# Designing a nanobody against a phage tail assembly chaperone

The target is a phage tail assembly chaperone from Burkholderiales, possibly a single domain of the full protein. The site is mostly helical, with contributions from strands and loops, and it mixes charged side chains with hydrophobic ones.

Target sequence: MFNLTPSETFKETVKIQVKTESGSWREESFTAIFQRSDEERRQELHNKPFAEVVEEFLVGWEMKDLQRMPVEFTPDNKAAFMRLPAAVRETAITYLRTNAGAKEKN

Starting nanobody (VHH) sequence: ELQLVESGGGLVQAGGSLTVSCAASGRTFSIADMGWSRQAPGKERELVAVISRGGFTDYADTVKGRFTISRDNAKNTLYLQMNSLKPEDTAMYYCAAVYDGPDGRFYWGQGTQVTVSG

Folding the sequences together gives this model.
Amino acid sequence: MFNLTPSETFKETVKIQVKTESGSWREESFTAIFQRSDEERRQELHNKPFAEVVEEFLVGWEMKDLQRMPVEFTPDNKAAFMRLPAAVRETAITYLRTNAGAKEKN
Amino acid sequence: ELQLVESGGGLVQAGGSLTVSCAASGRTFSIADMGWSRQAPGKERELVAVISRGGFTDYADTVKGRFTISRDNAKNTLYLQMNSLKPEDTAMYYCAAVYDGPDGRFYWGQGTQVTVSG
């Protein structure tokens, strides 16, 4: 039995600033599960649309709605997520910042 | 269309201060989220500071407390004040802009070099 390349994922908190009805700002968040990419691919991703980054590298999440009920990671729920520009933007930026190894390993 | 032109880079001694600027034109500045990234030779690009169109800021841990991002919407200019500079801050510094819409991505300037000698 030979395993060519075991998948490697990592978790990061994504924080999204949302403007409330009153005009103030509220922070919403979820835990993203991201697929790692190698150094060559990471350098390319800085020049890609955010939607492309999130579509390819967001592979799961731990997310709750306003009623604190789990939001499952499904194709339909991901499609709904992808229609939220601020969420897609912040998710892509979080991936690019953390996948680039801004912190040392650990 | 969109043009981002950085300036203010140079050589500075460790412990010193420097302000870099980014002049923006070709698209409305006040509706963009803005930021600064940096890249040293042989290193990956690092997003060091961001400022939203609403004025919210965030910083990489490596620069927090030493760098301050700000924007002047009347002058279409983004700033990065860098204090307590260290040799490891040596890099090409790039202005970044983000607009909403189907073309959501980073738009980068050409960069300005900051060199910190010890």

All structures and changes in binding described here are computed, not measured. Residues are numbered sequentially along each chain rather than by an antibody scheme. Each round makes one mutation in the working design, the best nanobody so far, and is compared with it.

## CDR3 and CDR1

What happens with F106->L, in the binder's CDR3?

Prediction: The variant ranks lower, and F106 stays. The phenylalanine rests against target F50, I93 and L96, a hydrophobic patch that the smaller leucine may fill less well. The variant cannot be placed reliably on the target, so this inference rests on the original contacts alone.

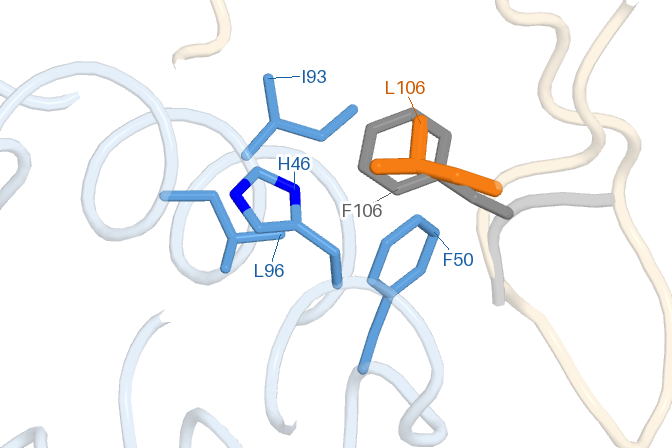
F106->L near target H46, F50, I93 and L96, with the old side chain gray, the new one orange and target residues blue. In every panel, a dashed line is a polar contact in that particular model; a bond that most other predictions lack is treated as absent in the text.

How does the charge reversal R105->E in CDR3 fare?

Prediction: It underperforms badly in silico and is dropped. Binder R105 hydrogen-bonds to the backbone of target N47 and lies against target P49. Glutamate cannot donate a hydrogen bond to a backbone carbonyl, which may explain the loss, although the variant's modelled position is too uncertain to confirm it.

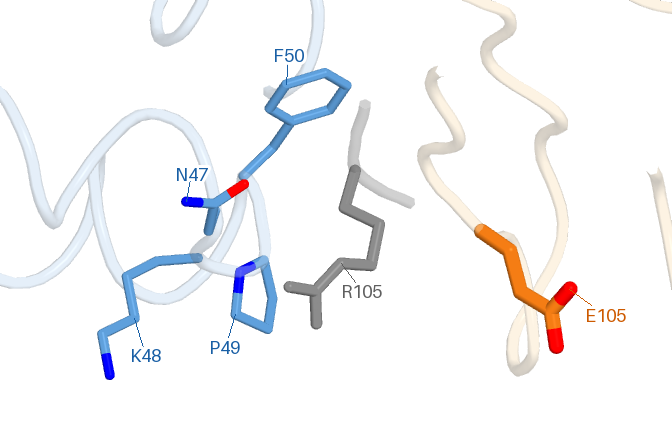
R105->E, laid onto the earlier design's pose, beside target N47, K48, P49 and F50.

What does D33->T do in CDR1?

Prediction: It ranks higher, and T33 enters the working design. The aspartate forms a salt bridge with target R89 but also sits near the negative target E90. Neutral threonine holds R89 through a hydrogen bond, plausibly without that repulsion.

Changes elsewhere may contribute. Binder R45 gains a backbone hydrogen bond with target Q43, binder L47 meets target R97, and binder V50 meets target I93. Binder R53 also no longer lies close to the like charge of target R89.

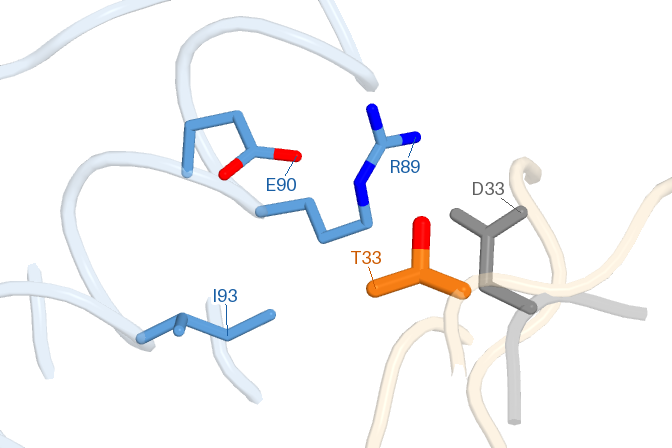
D33->T with target R89, E90 and I93.

## Positions across the three loops

Does the longer acid of D58->E make a difference in CDR2?

Prediction: The ranking is about the same, so D58 remains. Both acids lie against target R97 and form a salt bridge with it. Glutamate also reaches target K15, to no evident benefit, perhaps because ion pairs on a protein surface compete with water.

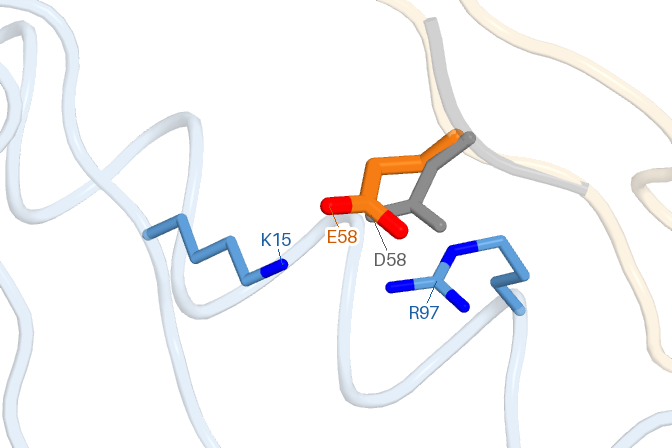
D58->E with target K15 and R97.

What follows from G104->K in CDR3?

Prediction: The variant is predicted to bind far more weakly, and glycine is kept. Binder G104 makes a backbone-to-backbone hydrogen bond with target F50. Lysine preserves it, adds packing against target F50 and P85, and hydrogen-bonds to the P85 backbone. These gains do not explain the result. One possibility is the cost of bringing a charge against a nonpolar surface.

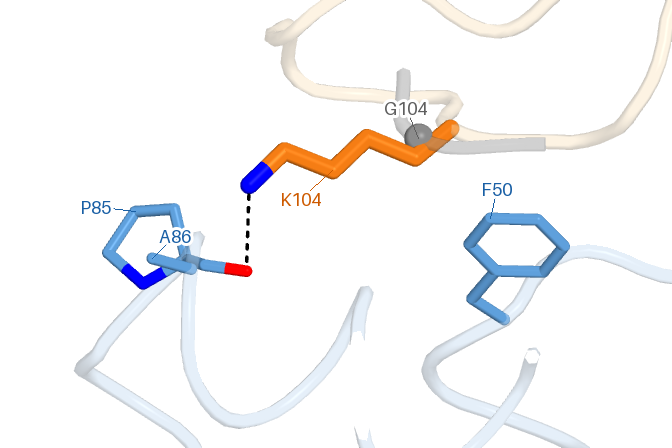
G104->K beside target F50, P85 and A86.

How does CDR2 respond to the aromatic ring of D58->W?

Prediction: Computed binding is essentially unchanged, and the working design keeps D58. Tryptophan gives up the salt bridge to target R97 but still leans on that residue. Elsewhere, binder R105 gains contact with target K48, while binder V50 loses target I93. The salt bridge at position 58 appears dispensable.

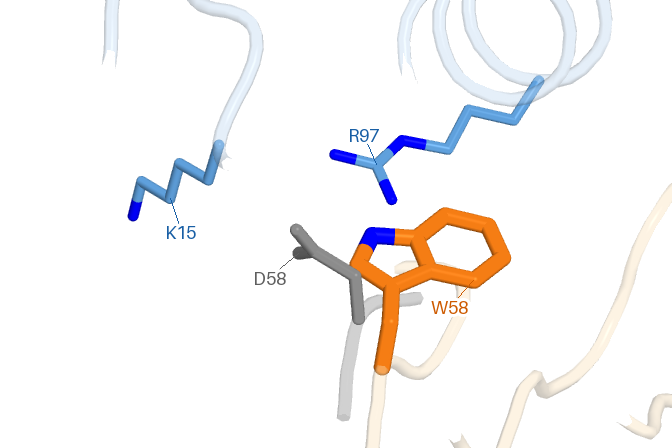
D58->W next to target K15 and R97.

What is the effect of T33->F in CDR1?

Prediction: This mutation underperforms in silico, so T33 stays. Phenylalanine lies against target R89 and E90 but cannot make threonine's hydrogen bond to R89. Binder L47, V50 and R53 also lose their respective contacts with target R97, I93 and W25, suggesting that the bulky ring disturbs the wider fit.

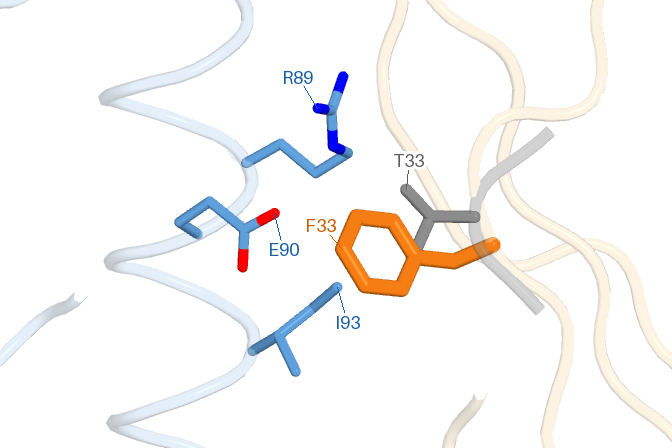
T33->F among target R89, E90 and I93.

Where does G104->D, an acid in CDR3, rank?

Prediction: It ranks below the working design and is set aside. The backbone hydrogen bond with target F50 survives, and aspartate adds no new contact, so the contacts offer no clear cause. Together with the lysine result, this suggests that position 104 takes poorly to a charge of either sign.

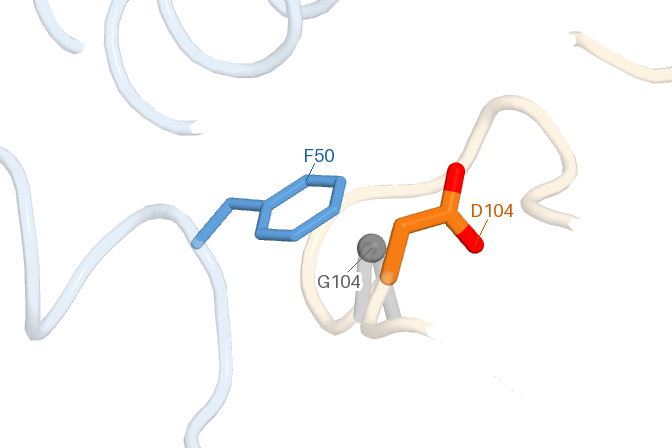
G104->D beside target F50.

What comes of V50->Y in CDR2?

Prediction: Modelled binding stays about level, and V50 is retained. Valine touches target I93. Tyrosine does too, while also packing against target E90 and hydrogen-bonding to it. Meanwhile binder D58 loses its packing against target R97, so the gains and the loss may cancel.

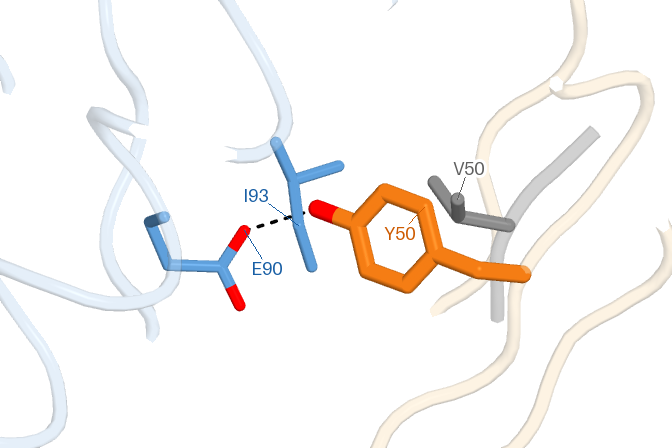
V50->Y with target E90 and I93.

How does F56->I, also in CDR2, compare?

Prediction: Predicted binding is greatly reduced, and the mutation is discarded. The phenylalanine ring lies against Q17 and W25 on the target's strands, whereas isoleucine only grazes Q17. Being hydrophobic seems insufficient here, and the shorter, branched side chain probably lacks the reach to cover this surface.

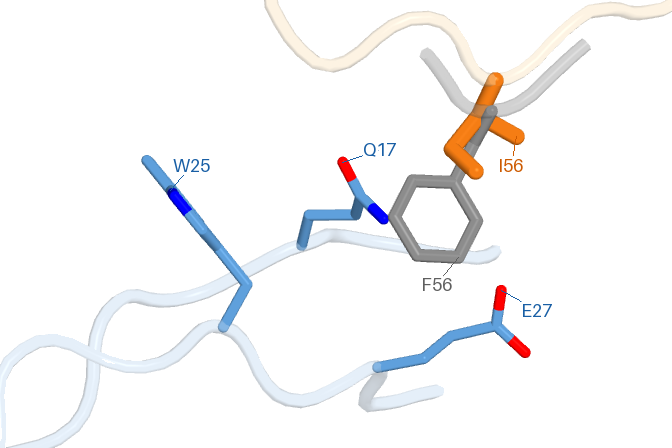
F56->I near target Q17, W25 and E27.

What does R105->W do in CDR3?

Prediction: The variant ranks far lower, leaving R105 in place. Its modelled complex is unreliable, so it is unclear what replaces arginine's contacts with the target's N47 backbone and P49. With both an acid and a large aromatic faring poorly, the position may depend on arginine's combination of flexible reach, positive charge and hydrogen-bond donors.

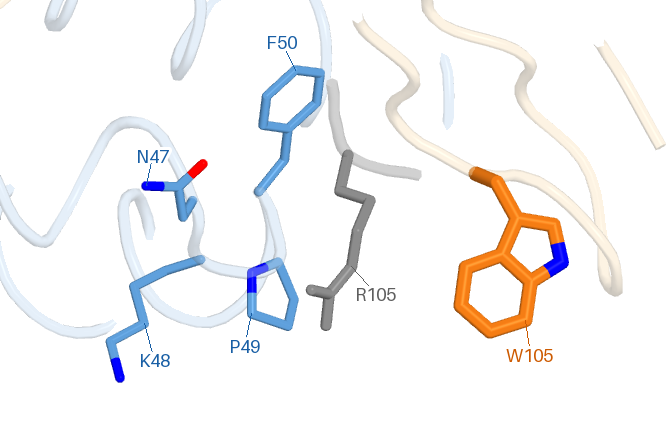
R105->W, superimposed on the earlier design's pose, with target N47, K48, P49 and F50.

## CDR2 and the target's strands

What happens when CDR2 takes R53->W?

Prediction: The variant outperforms the working design in silico and replaces it. Arginine rests on target W25 but sits near the positive target K19. Tryptophan only brushes W25, so relief of charge repulsion is a likelier explanation than aromatic stacking.

The other loops adjust as well. Binder A32 comes against target R89, binder T33 exchanges its hydrogen bond to R89 for contact with target I93, and binder F106 loses contact with I93.

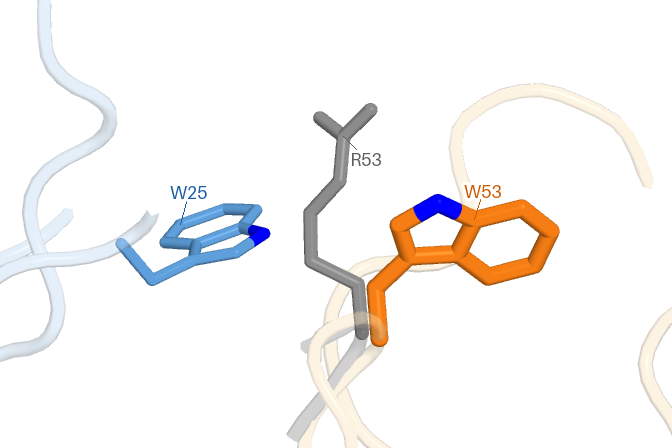
R53->W beside target W25.

How does F56->R fare in the same loop?

Prediction: It ranks about level with the working design, which keeps F56. Arginine maintains contact with target Q17, loses target W25 and forms a salt bridge with target E90. Binder S52 gains a hydrogen bond to Q17, while binder D58 loses its salt bridge to target R97. Unlike isoleucine, arginine may be long enough to make up for the missing ring by finding another partner.

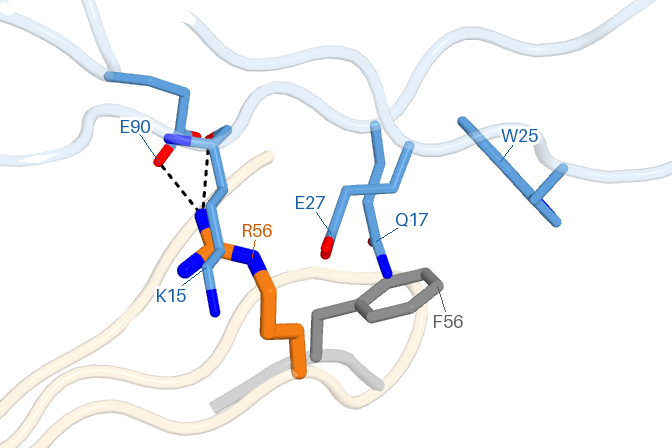
F56->R with target K15, Q17, W25, E27 and E90.

Does adding a small side chain with G54->S matter?

Prediction: The variant is expected to bind more weakly, so G54 stays. Glycine makes only glancing contact with target W25, and serine packs against it more fully, which does not account for the drop. Glycine can adopt backbone angles that other residues find costly, and CDR2 may rely on that freedom here.

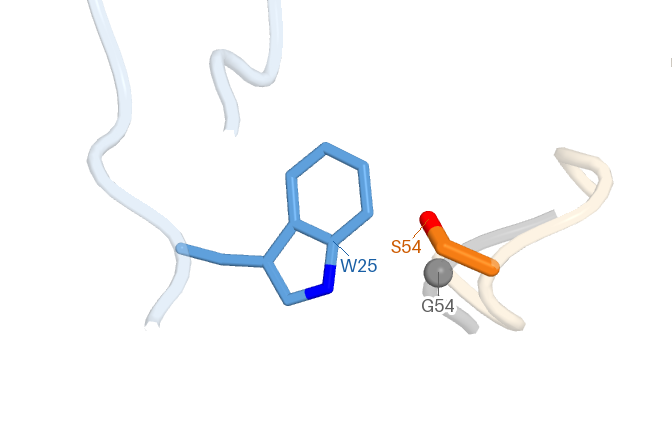
G54->S next to target W25.

## CDR1 and CDR3 around target R89

What is the effect of A32->E in CDR1?

Prediction: The variant is predicted to bind more tightly, and E32 joins T33 and W53 in the working design. Alanine already touches target R89. Glutamate keeps that contact and adds a salt bridge, the likely source of the gain. Comparison with D33->T suggests that placement matters: the acid at binder position 33 also pairs with R89, but lies close to target E90.

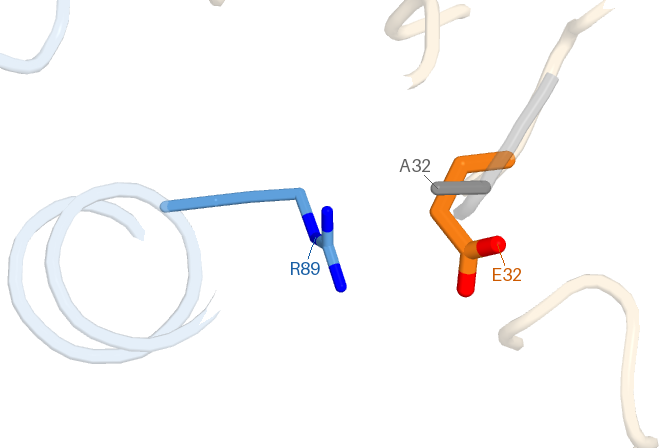
A32->E with target R89.

How does CDR3 respond to G104->L?

Prediction: Computed binding is about the same, and glycine remains. Leucine retains the backbone hydrogen bond with target F50 and nestles against target F50, P85 and V88. Possibly offsetting this, binder Y59 loses its backbone hydrogen bond to target R97, and binder D100 its salt bridge to target R89.

There appears to be room for a side chain at position 104. That points to charge as the trouble with lysine and aspartate, though both belong to an earlier working design.

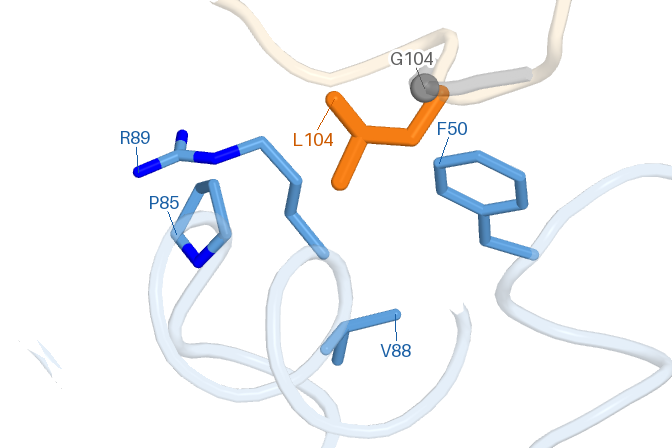
G104->L near target F50, P85, V88 and R89.

What does T33->F do now that the binder carries E32 and W53?

Prediction: It ranks far lower, and threonine is again kept. In this design T33 only skims target R89, E90 and I93, while phenylalanine presses against them all. Binder E32 loses both its packing and its salt bridge with R89, and binder E44 loses a hydrogen bond to target Q43. Disruption of the neighboring ion pair may be why the penalty is larger than before.

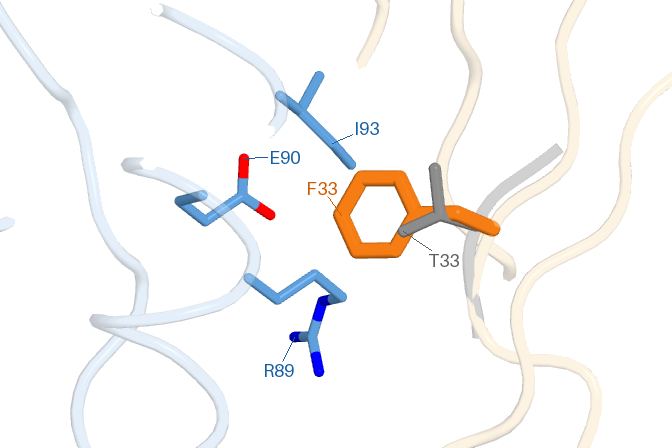
T33->F with target R89, E90 and I93.

## CDR2 beside target R97

Where does the acid-to-amide mutation D58->Q rank?

Prediction: It ranks about the same, so D58 stays. Glutamine still lies against target R97 and replaces the salt bridge with a hydrogen bond. Aspartate, glutamate, tryptophan and glutamine all touch R97 and perform similarly in silico, suggesting that this position has little preference for charge or size.

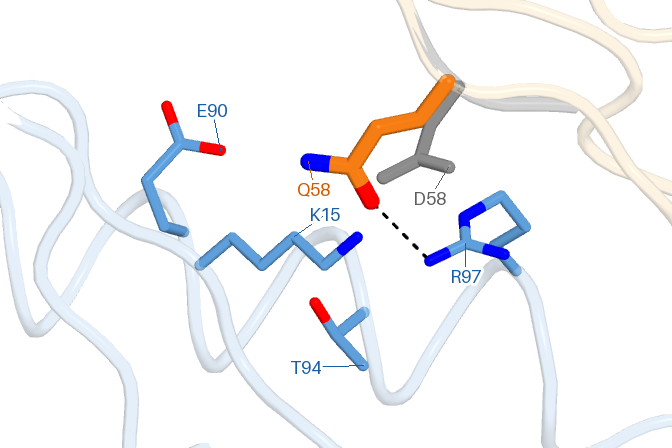
D58->Q near target K15, E90, T94 and R97.

What comes of Y59->R at the adjacent position?

Prediction: Predicted binding is essentially unchanged, and Y59 is retained. Tyrosine has a backbone hydrogen bond with target R97, whereas arginine makes only marginal contact with that residue. The bond seems to contribute little on its own.

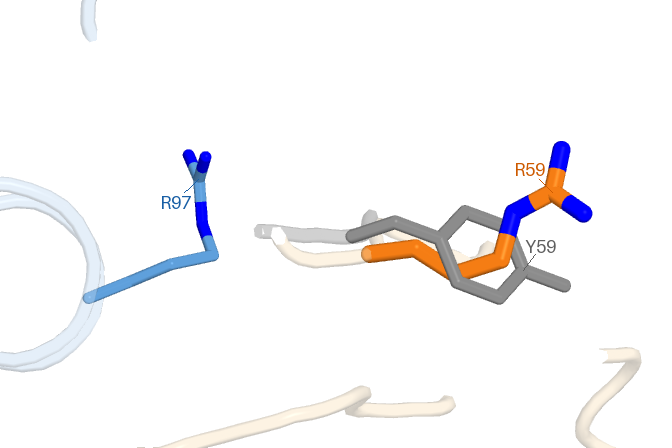
Y59->R beside target R97.

## The whole interface

The best design of the series combines A32->E/D33->T/R53->W. It ranks far higher than the starting nanobody, and its interface is modelled with confidence.

Final nanobody sequence: ELQLVESGGGLVQAGGSLTVSCAASGRTFSIETMGWSRQAPGKERELVAVISWGGFTDYADTVKGRFTISRDNAKNTLYLQMNSLKPEDTAMYYCAAVYDGPDGRFYWGQGTQVTVSG

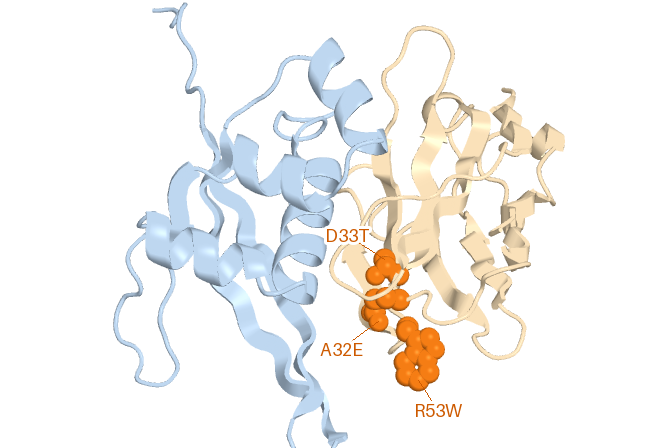
The whole final complex, with the target pale blue, the binder pale orange and the side chains that differ from the start as orange spheres.

What does this target want from a binder?

In CDR3, the predictions favor arginine at binder position 105, reaching the target's N47 backbone and lying along K48 and P49. They also favor phenylalanine over leucine at 106, against target F50 and L96. Position 104 bonds to target F50 through its backbone and accepts glycine or leucine.

Around target R89, they favor glutamate at binder position 32 and a small, neutral threonine at 33, with binder V98 and D100 also engaging that arginine. In CDR2, they favor tryptophan over arginine at 53, glycine at 54, and a side chain with reach at 56, either phenylalanine or arginine. Binder positions 50, 58 and 59 tolerate the substitutions tried without gaining from them.

The modelled interface also uses the framework. Binder E44 pairs with target R42, binder R45 and W108 meet the helix around target H46, and binder L47 rests on target L96 and R97. No round tests what these positions prefer.

The predictions disfavor a charge at binder position 104, an acid or bulky ring at 33 or 105, and a short, branched side chain at 56. Added contacts alone are a poor guide on this target. The favored mutations remove a charge that sits near a like one, or place an opposite charge where a contact already exists.